The surface this nanobody covers is built mostly from beta strands, where hydrophobic side chains lie among charged ones, with loops and the start of a helix at the rim. It belongs to a winged helix-turn-helix domain-containing protein from Gammaproteobacteria.

Target sequence: MYSKMINKSMCVSFDLQTGIVEYKVSNGNLMCSRLGKKDKDVLNFLIRNVGRLISKEEILENVWSNRIVCDNTVAVSLSNIRKFLKKADEDCSCLTNVSGSGYIFNPAKSGFRLEKEKHVDDIYV

Starting nanobody: QVQLVESGGGLVQAGGSLRLSCAASRYESFIAITAWFRRAPGKEREFVAAIMSFSGFAYYADSVKGRFTISRDHAKNTVSLQMNSLRPEDTAVYYCAIRSFDDDYDDEKPKIYWGQGTRVTVSA

The predicted pose of the binder on its target:
């Protein structure tokens, strides 16, 4: 289970458990924001499937389960996620739209490294 | 709500060292960024250093790079600022600040908390 997705050179860090994103803005200040709950869940699903072509329907089933949602729900969620991915890579090379088929996520293409969950002690300190 | 307590300030001769600490009096939120700021007499508050809580990545003002080190102690839930090679121009009140999110999933914006400050005086 991954807990972090980090680009150290561009100073962008995702806490995959809480959805908190830490990043540096152009004036040198550090900022933070939080992904919406569904957006965090979409990102974690993509991370569990790095390198694999994932359809819109797979994302809907895994994150929204049996709920009826708007046609563009997945696209809106991915747009929200791209907003933060672009802070590390303006071209957002890590998230590829394969027209008519779905999406492929390769965090390394935008300089992101994944880190696995450390021992339980980090949760309770 | 969170209260921040700074410690470690004092009087030191130029070239000396001090270690500041910042502790939260209550921990019920996710701390995202911890930062140190300082205000010298007659000047506006300025950024010194910050650490991202999860990644551990640190960022420093140019004026302190190579001399100051910010670090986090996970066991004690504290953030420290090690200040080496101190100069008279480092004389200021140093403030700890955090940006944090509630235990409840709060949708969008962090809350910002400031400490009361600790005075550092560097004599020539």
């Amino acid at each position: 289970m991954y807990s972090k997705m980090i680009n150290k050179s561009m100073c962008v860090s995702f806490d995959l458990q809480t959805g908190i994103v830490e990043y540096k803005v152009s004036n040198g200040n550090l900022m933070c924001s939080r992904l919406g709950k569904k957006d965090k869940d979409v990102l974690n699903f993509l991370i569990r499937n790095v390198g694999r072509l994932i359809s819109k329907e797979e994302i809907l089933e895994n994150v929204w389960s049996n709920r009826i949602v708007c046609d563009n729900t997945v696209a809106v969620s991915l747009s929200n996620i791209r907003k933060f991915l672009k802070k590390a890579d303006e071209d957002c090379s890590c998230l590829t739209n394969v027209s008519g088929s779905g999406y492929i996520f390769n965090p390394a293409k935008s300089g992101f490294r994944l880190e696995k969950e450390k021992h339980v002690d980090d949760i309770y300190v | 709500q969170v209260q921040l307590v700074e410690s470690g300030g004092g009087l030191v001769q130029a070239g000396g060292s001090l270690r500041l600490s910042c502790a939260a009096s209550r921990y019920e939120s996710f701390i995202a960024i911890t930062a140190w700021f300082r205000r010298a007499p007659g000047k506006e508050r300025e950024f010194v250093a910050a650490i991202m809580s999860f990644s551990g990545f640190a960022y420093y003002a140019d004026s302190v790079k190579g001399r100051f080190t910010i670090s986090r102690d996970h066991a004690k839930n504290t953030v420290s600022l090690q200040m080496n090679s101190l100069r008279p121009e480092d004389t200021a009140v140093y403030y700890c600040a955090i940006r944090s999110f509630d235990d409840d999933y709060d949708d969008e914006k962090p809350k910002i908390y400031w400490g009361q400050g600790t005075r550092v005086t560097v004599s020539a």

Residues are numbered sequentially along each chain, without an antibody scheme. All structures and effects here come from computation, and none from experiment.

At the start, the binder's CDR1 lays F30, A32 and I33 across a target patch that includes I20, L30 and C32. CDR2 sits around target E22, and CDR3 covers the stretch from target L30 to K37. Each step edits the template, meaning the best design so far, and is compared with it.

The first step is F101->L, in CDR3, and predicted affinity decreases sharply. The phenylalanine rests against target I20, C32, S33 and R34, whereas the leucine variant cannot be placed on the target with confidence. Leucine is also hydrophobic, so the ring's breadth or flat shape probably matters. The template keeps F101.

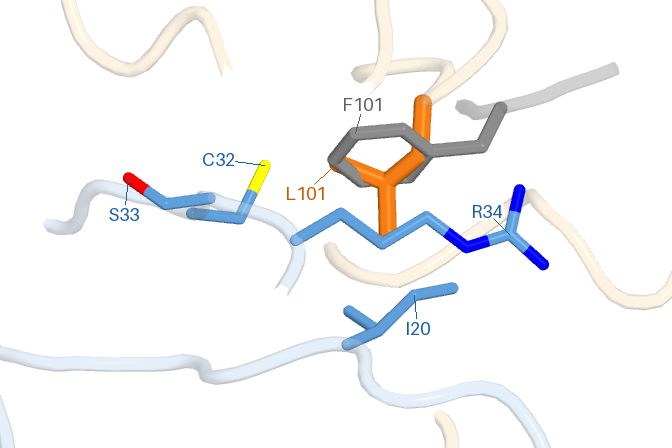
F101->L laid onto the template's pose, with the old side chain gray, the new one orange, and target I20, C32, S33 and R34 blue. In every panel, a dashed line is a polar contact in that particular model; the description keeps to bonds found in a majority of the models.

Next, S53->N + D107->W scores below the template and is dropped. S53 in CDR2 makes a backbone hydrogen bond to target E22, while D107 in CDR3 only grazes target R34. The variant has no reliable binding geometry, and either larger side chain could be responsible.

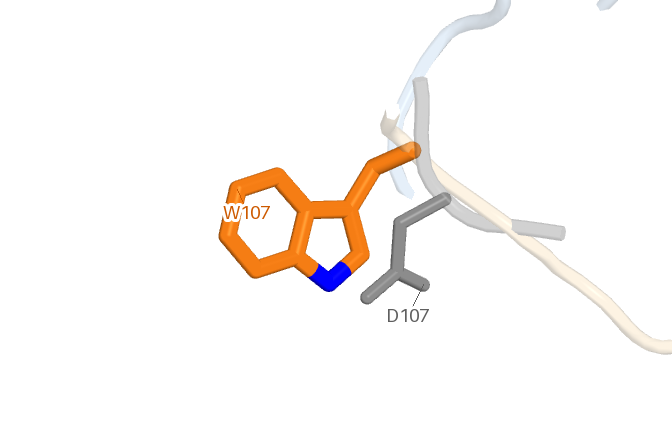
D107->W, with no target residue near enough to be drawn.

S55->Y + F101->I + Y105->N is predicted to be very damaging. In the template, S55 lightly brushes target S13 and E22, F101 covers the patch around target C32, and Y105 leans on target R34 and K37. Removing two CDR3 rings may be why no dependable pose emerges, though the added bulk in CDR2 could also contribute. None of the edits is kept.

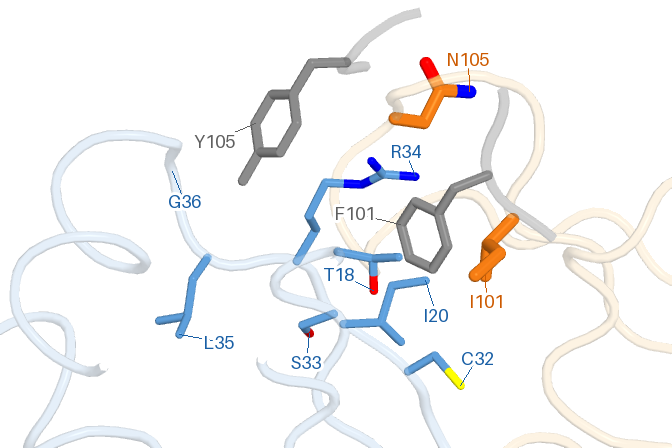
F101->I + Y105->N beside target T18, I20 and the stretch from C32 to G36.

For I33->M + D107->Y + P110->I, the predicted effect is strongly negative, so the template stands. Binder I33 lies along target L30, M31 and C32, P110 also meets C32, and D107 is peripheral. The variant's placement is uncertain. Losing a branched side chain and a rigid proline might loosen the fit around C32, but the edits cannot be separated.

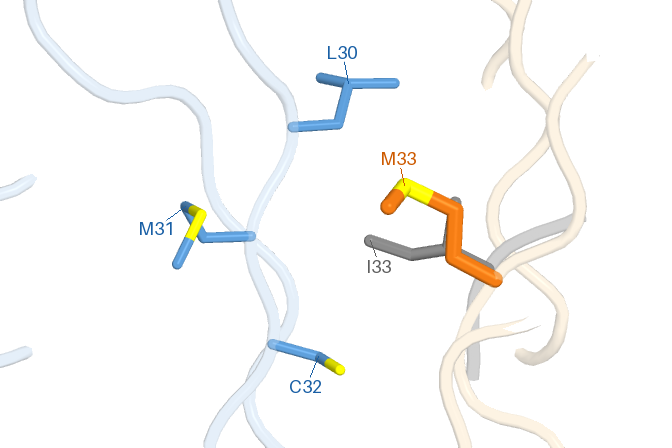
I33->M next to target L30, M31 and C32.

I33->Y, made alone, scores far below the template. Isoleucine's contacts with target L30, M31 and C32 give way to a complex that cannot be modelled reliably. This time the position is isolated, and a reasonable inference is that its space suits a compact aliphatic group better than a long ring with a polar tip. I33 stays.

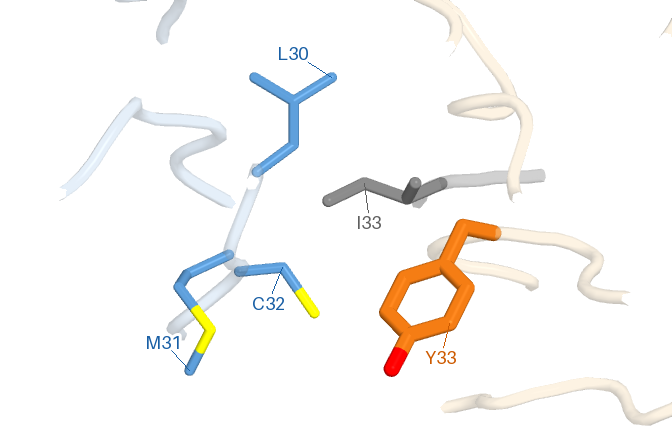
I33->Y facing target L30, M31 and C32.

With M52->F + K109->E, predicted affinity increases, and the variant becomes the template. In CDR2, F52 touches target E22, Y23 and L30, just as methionine does. Around it, binder S55 gains a hydrogen bond to target E22, F57 reaches target I6, and Y59 trades target G28 for C11. The stiffer ring may settle the loop. Position 109 in CDR3 has no lasting target contact in either form, but its charge reversal could still contribute.

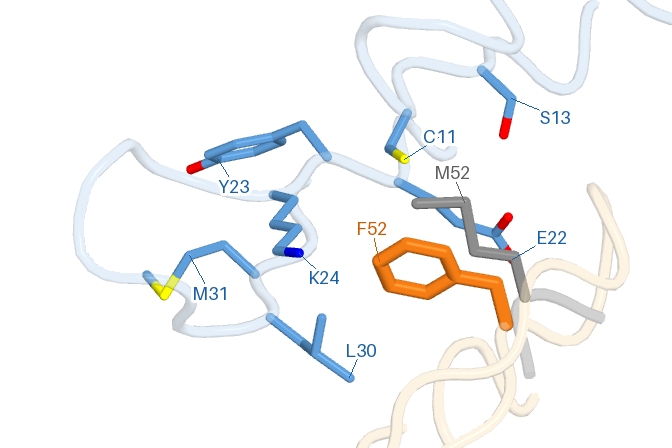
M52->F among target residues including C11, E22, Y23 and L30.

A32->L, in CDR1, is predicted to impair binding severely. The alanine's methyl group sits against target C32, and with leucine no convincing pose is found. There is probably too little room for a larger side chain, and the template retains alanine.

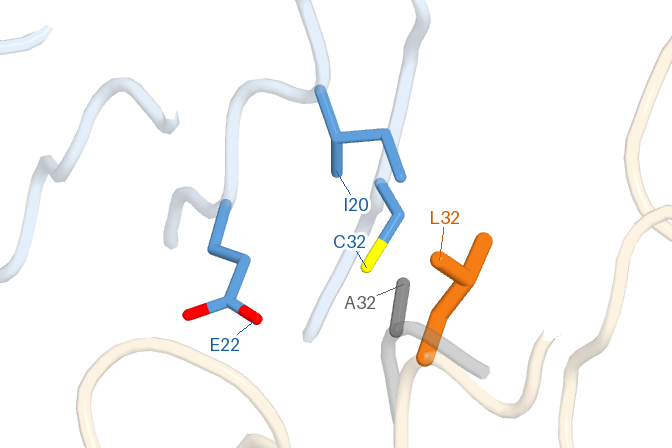
A32->L near target I20, E22 and C32.

F52->M + F57->L scores below the template and is set aside. Methionine keeps the same target partners, E22, Y23 and L30, but L57 reaches only target C11, where F57 also touches I6 and K8. The hydrogen bond from binder S55 to target E22 disappears, as does a salt bridge from binder E108 to target K83. That hydrogen bond arrives with F52 and leaves with it here, which hints at a role for the ring without isolating it.

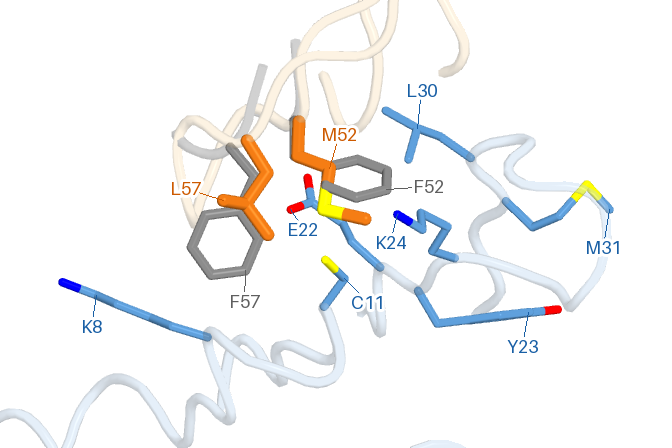
F52->M + F57->L with target K8, C11, E22, Y23 and L30 among the neighbours.

R99->K, in CDR3, is predicted to be advantageous and is carried forward. Both side chains are positive, donate a hydrogen bond to the backbone of target L30, and touch target C32. These unchanged contacts do not explain the gain.

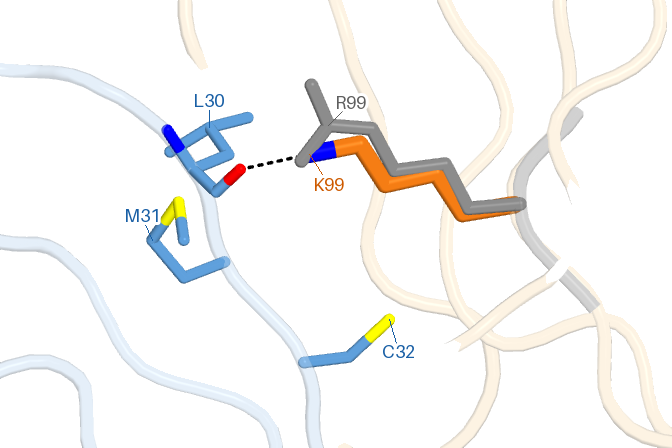
R99->K alongside target L30, M31 and C32.

After S55->D, predicted affinity decreases steeply. The CDR2 serine hydrogen-bonds to target E22 through both backbone and side chain, whereas aspartate puts a negative charge close to that glutamate. Binder F54 also loses its backbone hydrogen bond to E22. Repulsion between the carboxylates is the likely cause, and S55 remains.

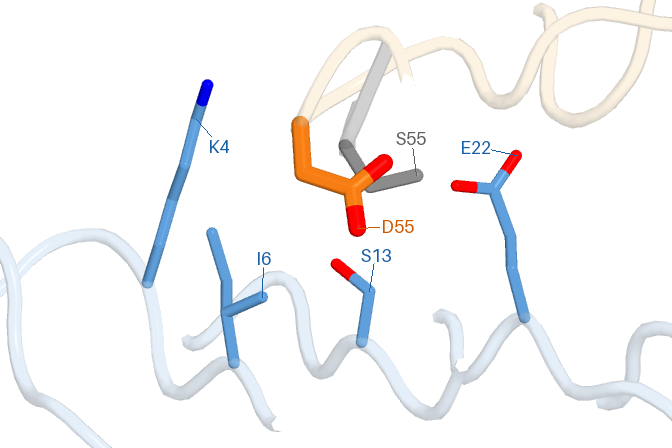
S55->D near target K4, I6, S13 and E22.

The predicted effect of A50->I + Y105->A is negative, leaving the template as it is. Binder position 50 touches target L30 either way. Y105 lies against target R34 and K37 and hydrogen-bonds to K40, while alanine offers only a backbone hydrogen bond to R34. Losing the tyrosine's reach toward the helix plausibly costs something, though crowding by I50 is not excluded.

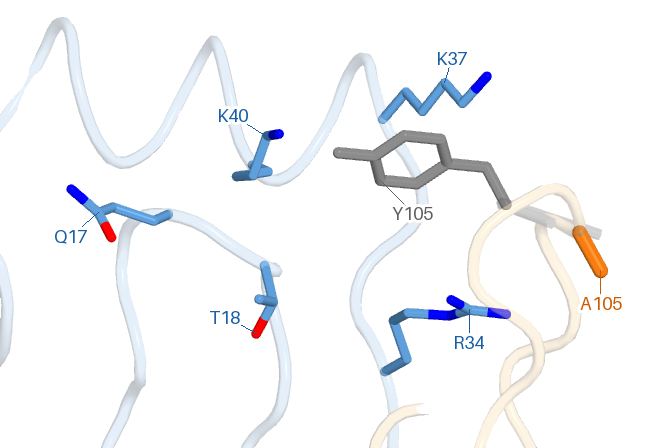
Y105->A with target Q17, T18, R34, K37 and K40.

F101->S + P110->M scores far below the template and is discarded. Both original CDR3 residues meet target C32, and F101 extends over target I20, S33 and R34. The variant has no trustworthy pose. A small polar serine would leave much of this patch uncovered, and replacing proline may add unhelpful flexibility.

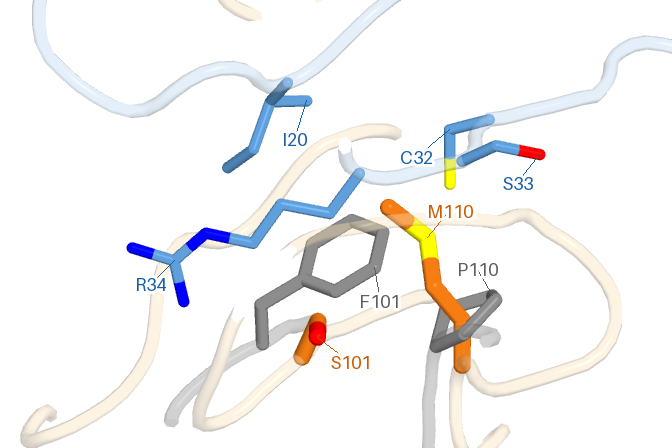
F101->S + P110->M laid onto the template's pose, beside target I20, C32, S33 and R34.

F52->L + F54->W + F57->G is predicted to be highly damaging and is not adopted. These CDR2 rings cover a wide area: F52 meets target E22, Y23 and L30, F54 meets target D15, I20 and E22, and F57 meets target I6, K8 and C11. Shrinking two while enlarging the third probably disrupts the loop's fit, but the variant is placed too uncertainly to say how.

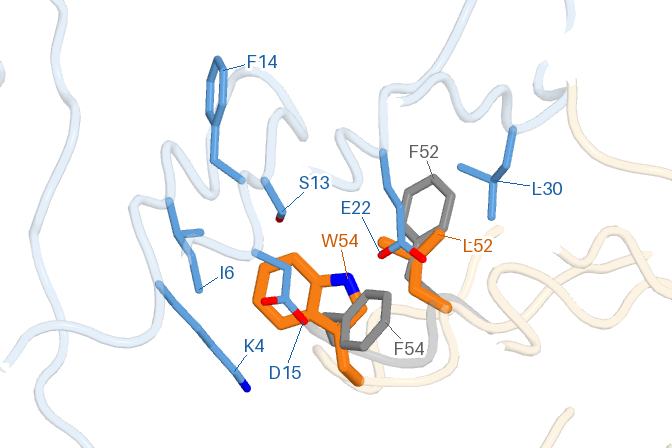
F52->L + F54->W among target residues including K4, D15, E22 and L30.

F101->L now returns on the current template, and predicted affinity decreases, less drastically than before. The pose shifts, with leucine keeping target C32, S33 and R34 but losing I20. Binder F30 also loses target T18 and I20, and I33 loses target C32. New hydrogen bonds from CDR3 to the target backbone apparently do not compensate. The phenylalanine, which stays, may help hold CDR1 in position as well.

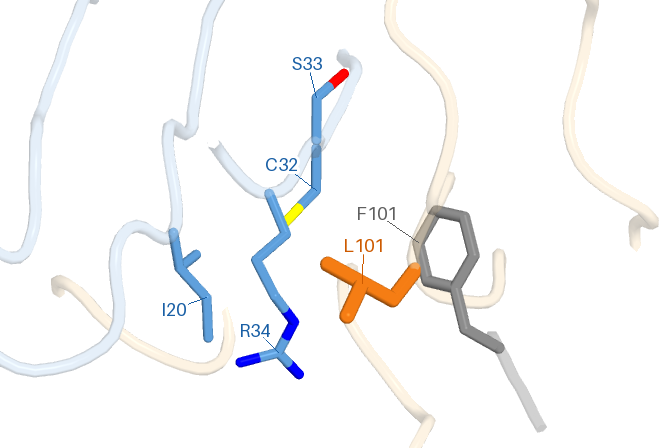
F101->L with the old binder laid onto the new pose, near target I20, C32, S33 and R34.

F57->N + Y59->F + K99->N is predicted to improve binding and becomes the template. N57 gives up target I6 and C11 but stays against K8 and hydrogen-bonds to its backbone. F59 keeps target C11 and L30 while losing K24. N99 still touches target C32, without the hydrogen bond to L30. Nearby, binder F52 gains target C11, and S55 loses its side-chain bond to target E22. An amide may suit the exposed backbone of the K8 loop, but no single edit can take the credit.

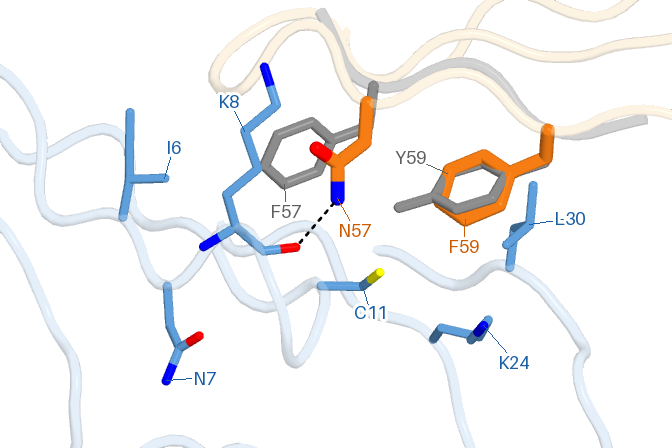
F57->N + Y59->F beside target I6, N7, K8, C11, K24 and L30.

F30->S + N57->I scores below this template, and neither edit is kept. In CDR1, F30 rests on target T18 and I20, which serine scarcely reaches. I57 touches target K8 and C11, but its side chain cannot hydrogen-bond, and binder S55 loses its backbone bond to target E22. Either the lost ring or the lost polar contacts could account for the decline.

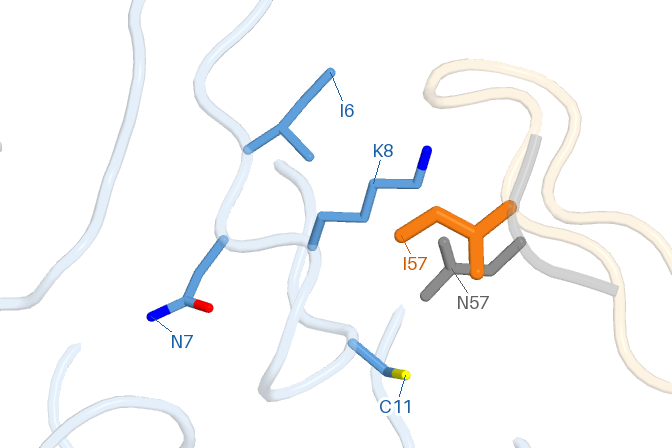
N57->I near target I6, N7, K8 and C11.

For A32->R + F54->H, the predicted effect is strongly negative, and the template is unchanged. A32 abuts target C32, while F54 spreads over target K4, D15, I20 and E22. No reliable pose results. Arginine may overfill the space at position 32, as leucine seems to, although the smaller, more polar histidine could share the blame.

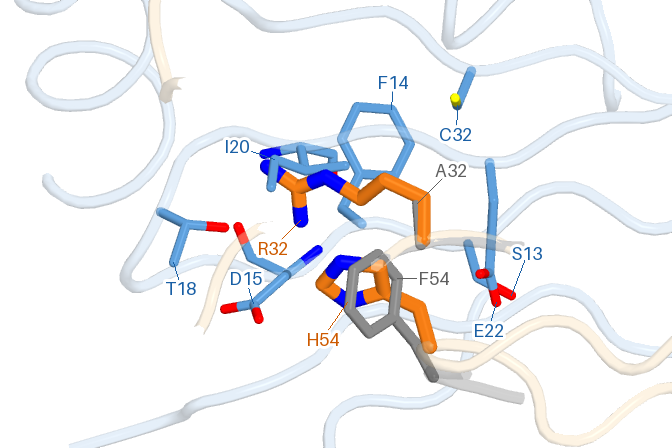
A32->R + F54->H laid onto the template's pose, with target residues including D15, I20, E22 and C32.

D103->E, in CDR3, is predicted to be tolerated, scoring about level with the template. Both acids make only glancing contact with target R34, so the extra methylene probably has little to act on. The template keeps D103.

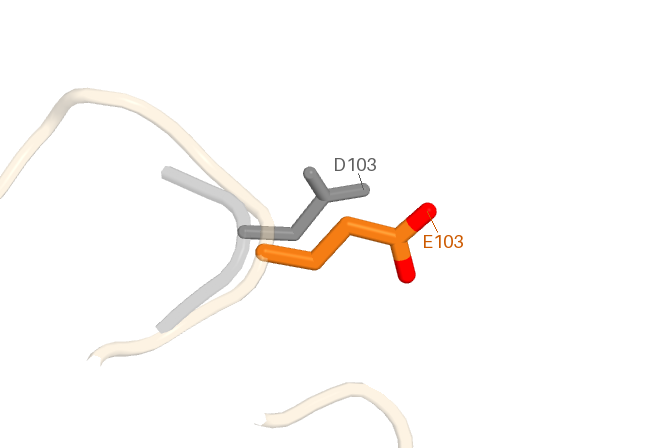
D103->E, with no target residue close enough to appear.

The best design overall is the template produced by F57->N + Y59->F + K99->N. Relative to the start it carries M52->F + F57->N + Y59->F + R99->N + K109->E. It scores far above the starting nanobody, and its interface is predicted with moderate confidence.

Final sequence: QVQLVESGGGLVQAGGSLRLSCAASRYESFIAITAWFRRAPGKEREFVAAIFSFSGNAFYADSVKGRFTISRDHAKNTVSLQMNSLRPEDTAVYYCAINSFDDDYDDEEPKIYWGQGTRVTVSA

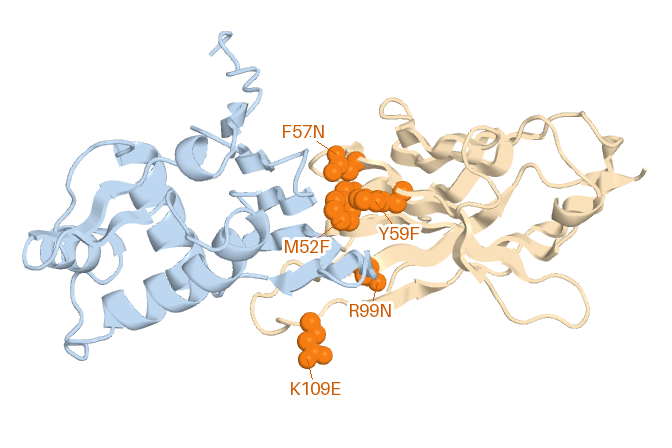
The final complex, with the target pale blue, the binder pale orange, and side chains that differ from the start as orange spheres.

The predictions favor a close hydrophobic fit over target I20 and the strand from L30 to R34. Single edits give the clearest evidence: the binder does best with a small alanine at 32, a compact isoleucine at 33 and an aromatic phenylalanine at 101. Binder F30, Y105 and P110 add to this cover, though they are tested only alongside other edits.

Around target E22, the favored CDR2 has phenylalanines at 52, 54 and 59, and small neutral serines at 53 and 55 whose backbones hydrogen-bond to the glutamate. Asparagine at 57 bonds to the backbone of target K8, and asparagine at 99 in CDR3 meets target C32, so neither a ring at 57 nor a positive charge at 99 appears essential. Most of these preferences rest on combined edits. For predicted affinity, the things to avoid are bulk at binder position 32, a large polar ring at 33, loss of the ring at 101, and a negative charge at 55 facing target E22.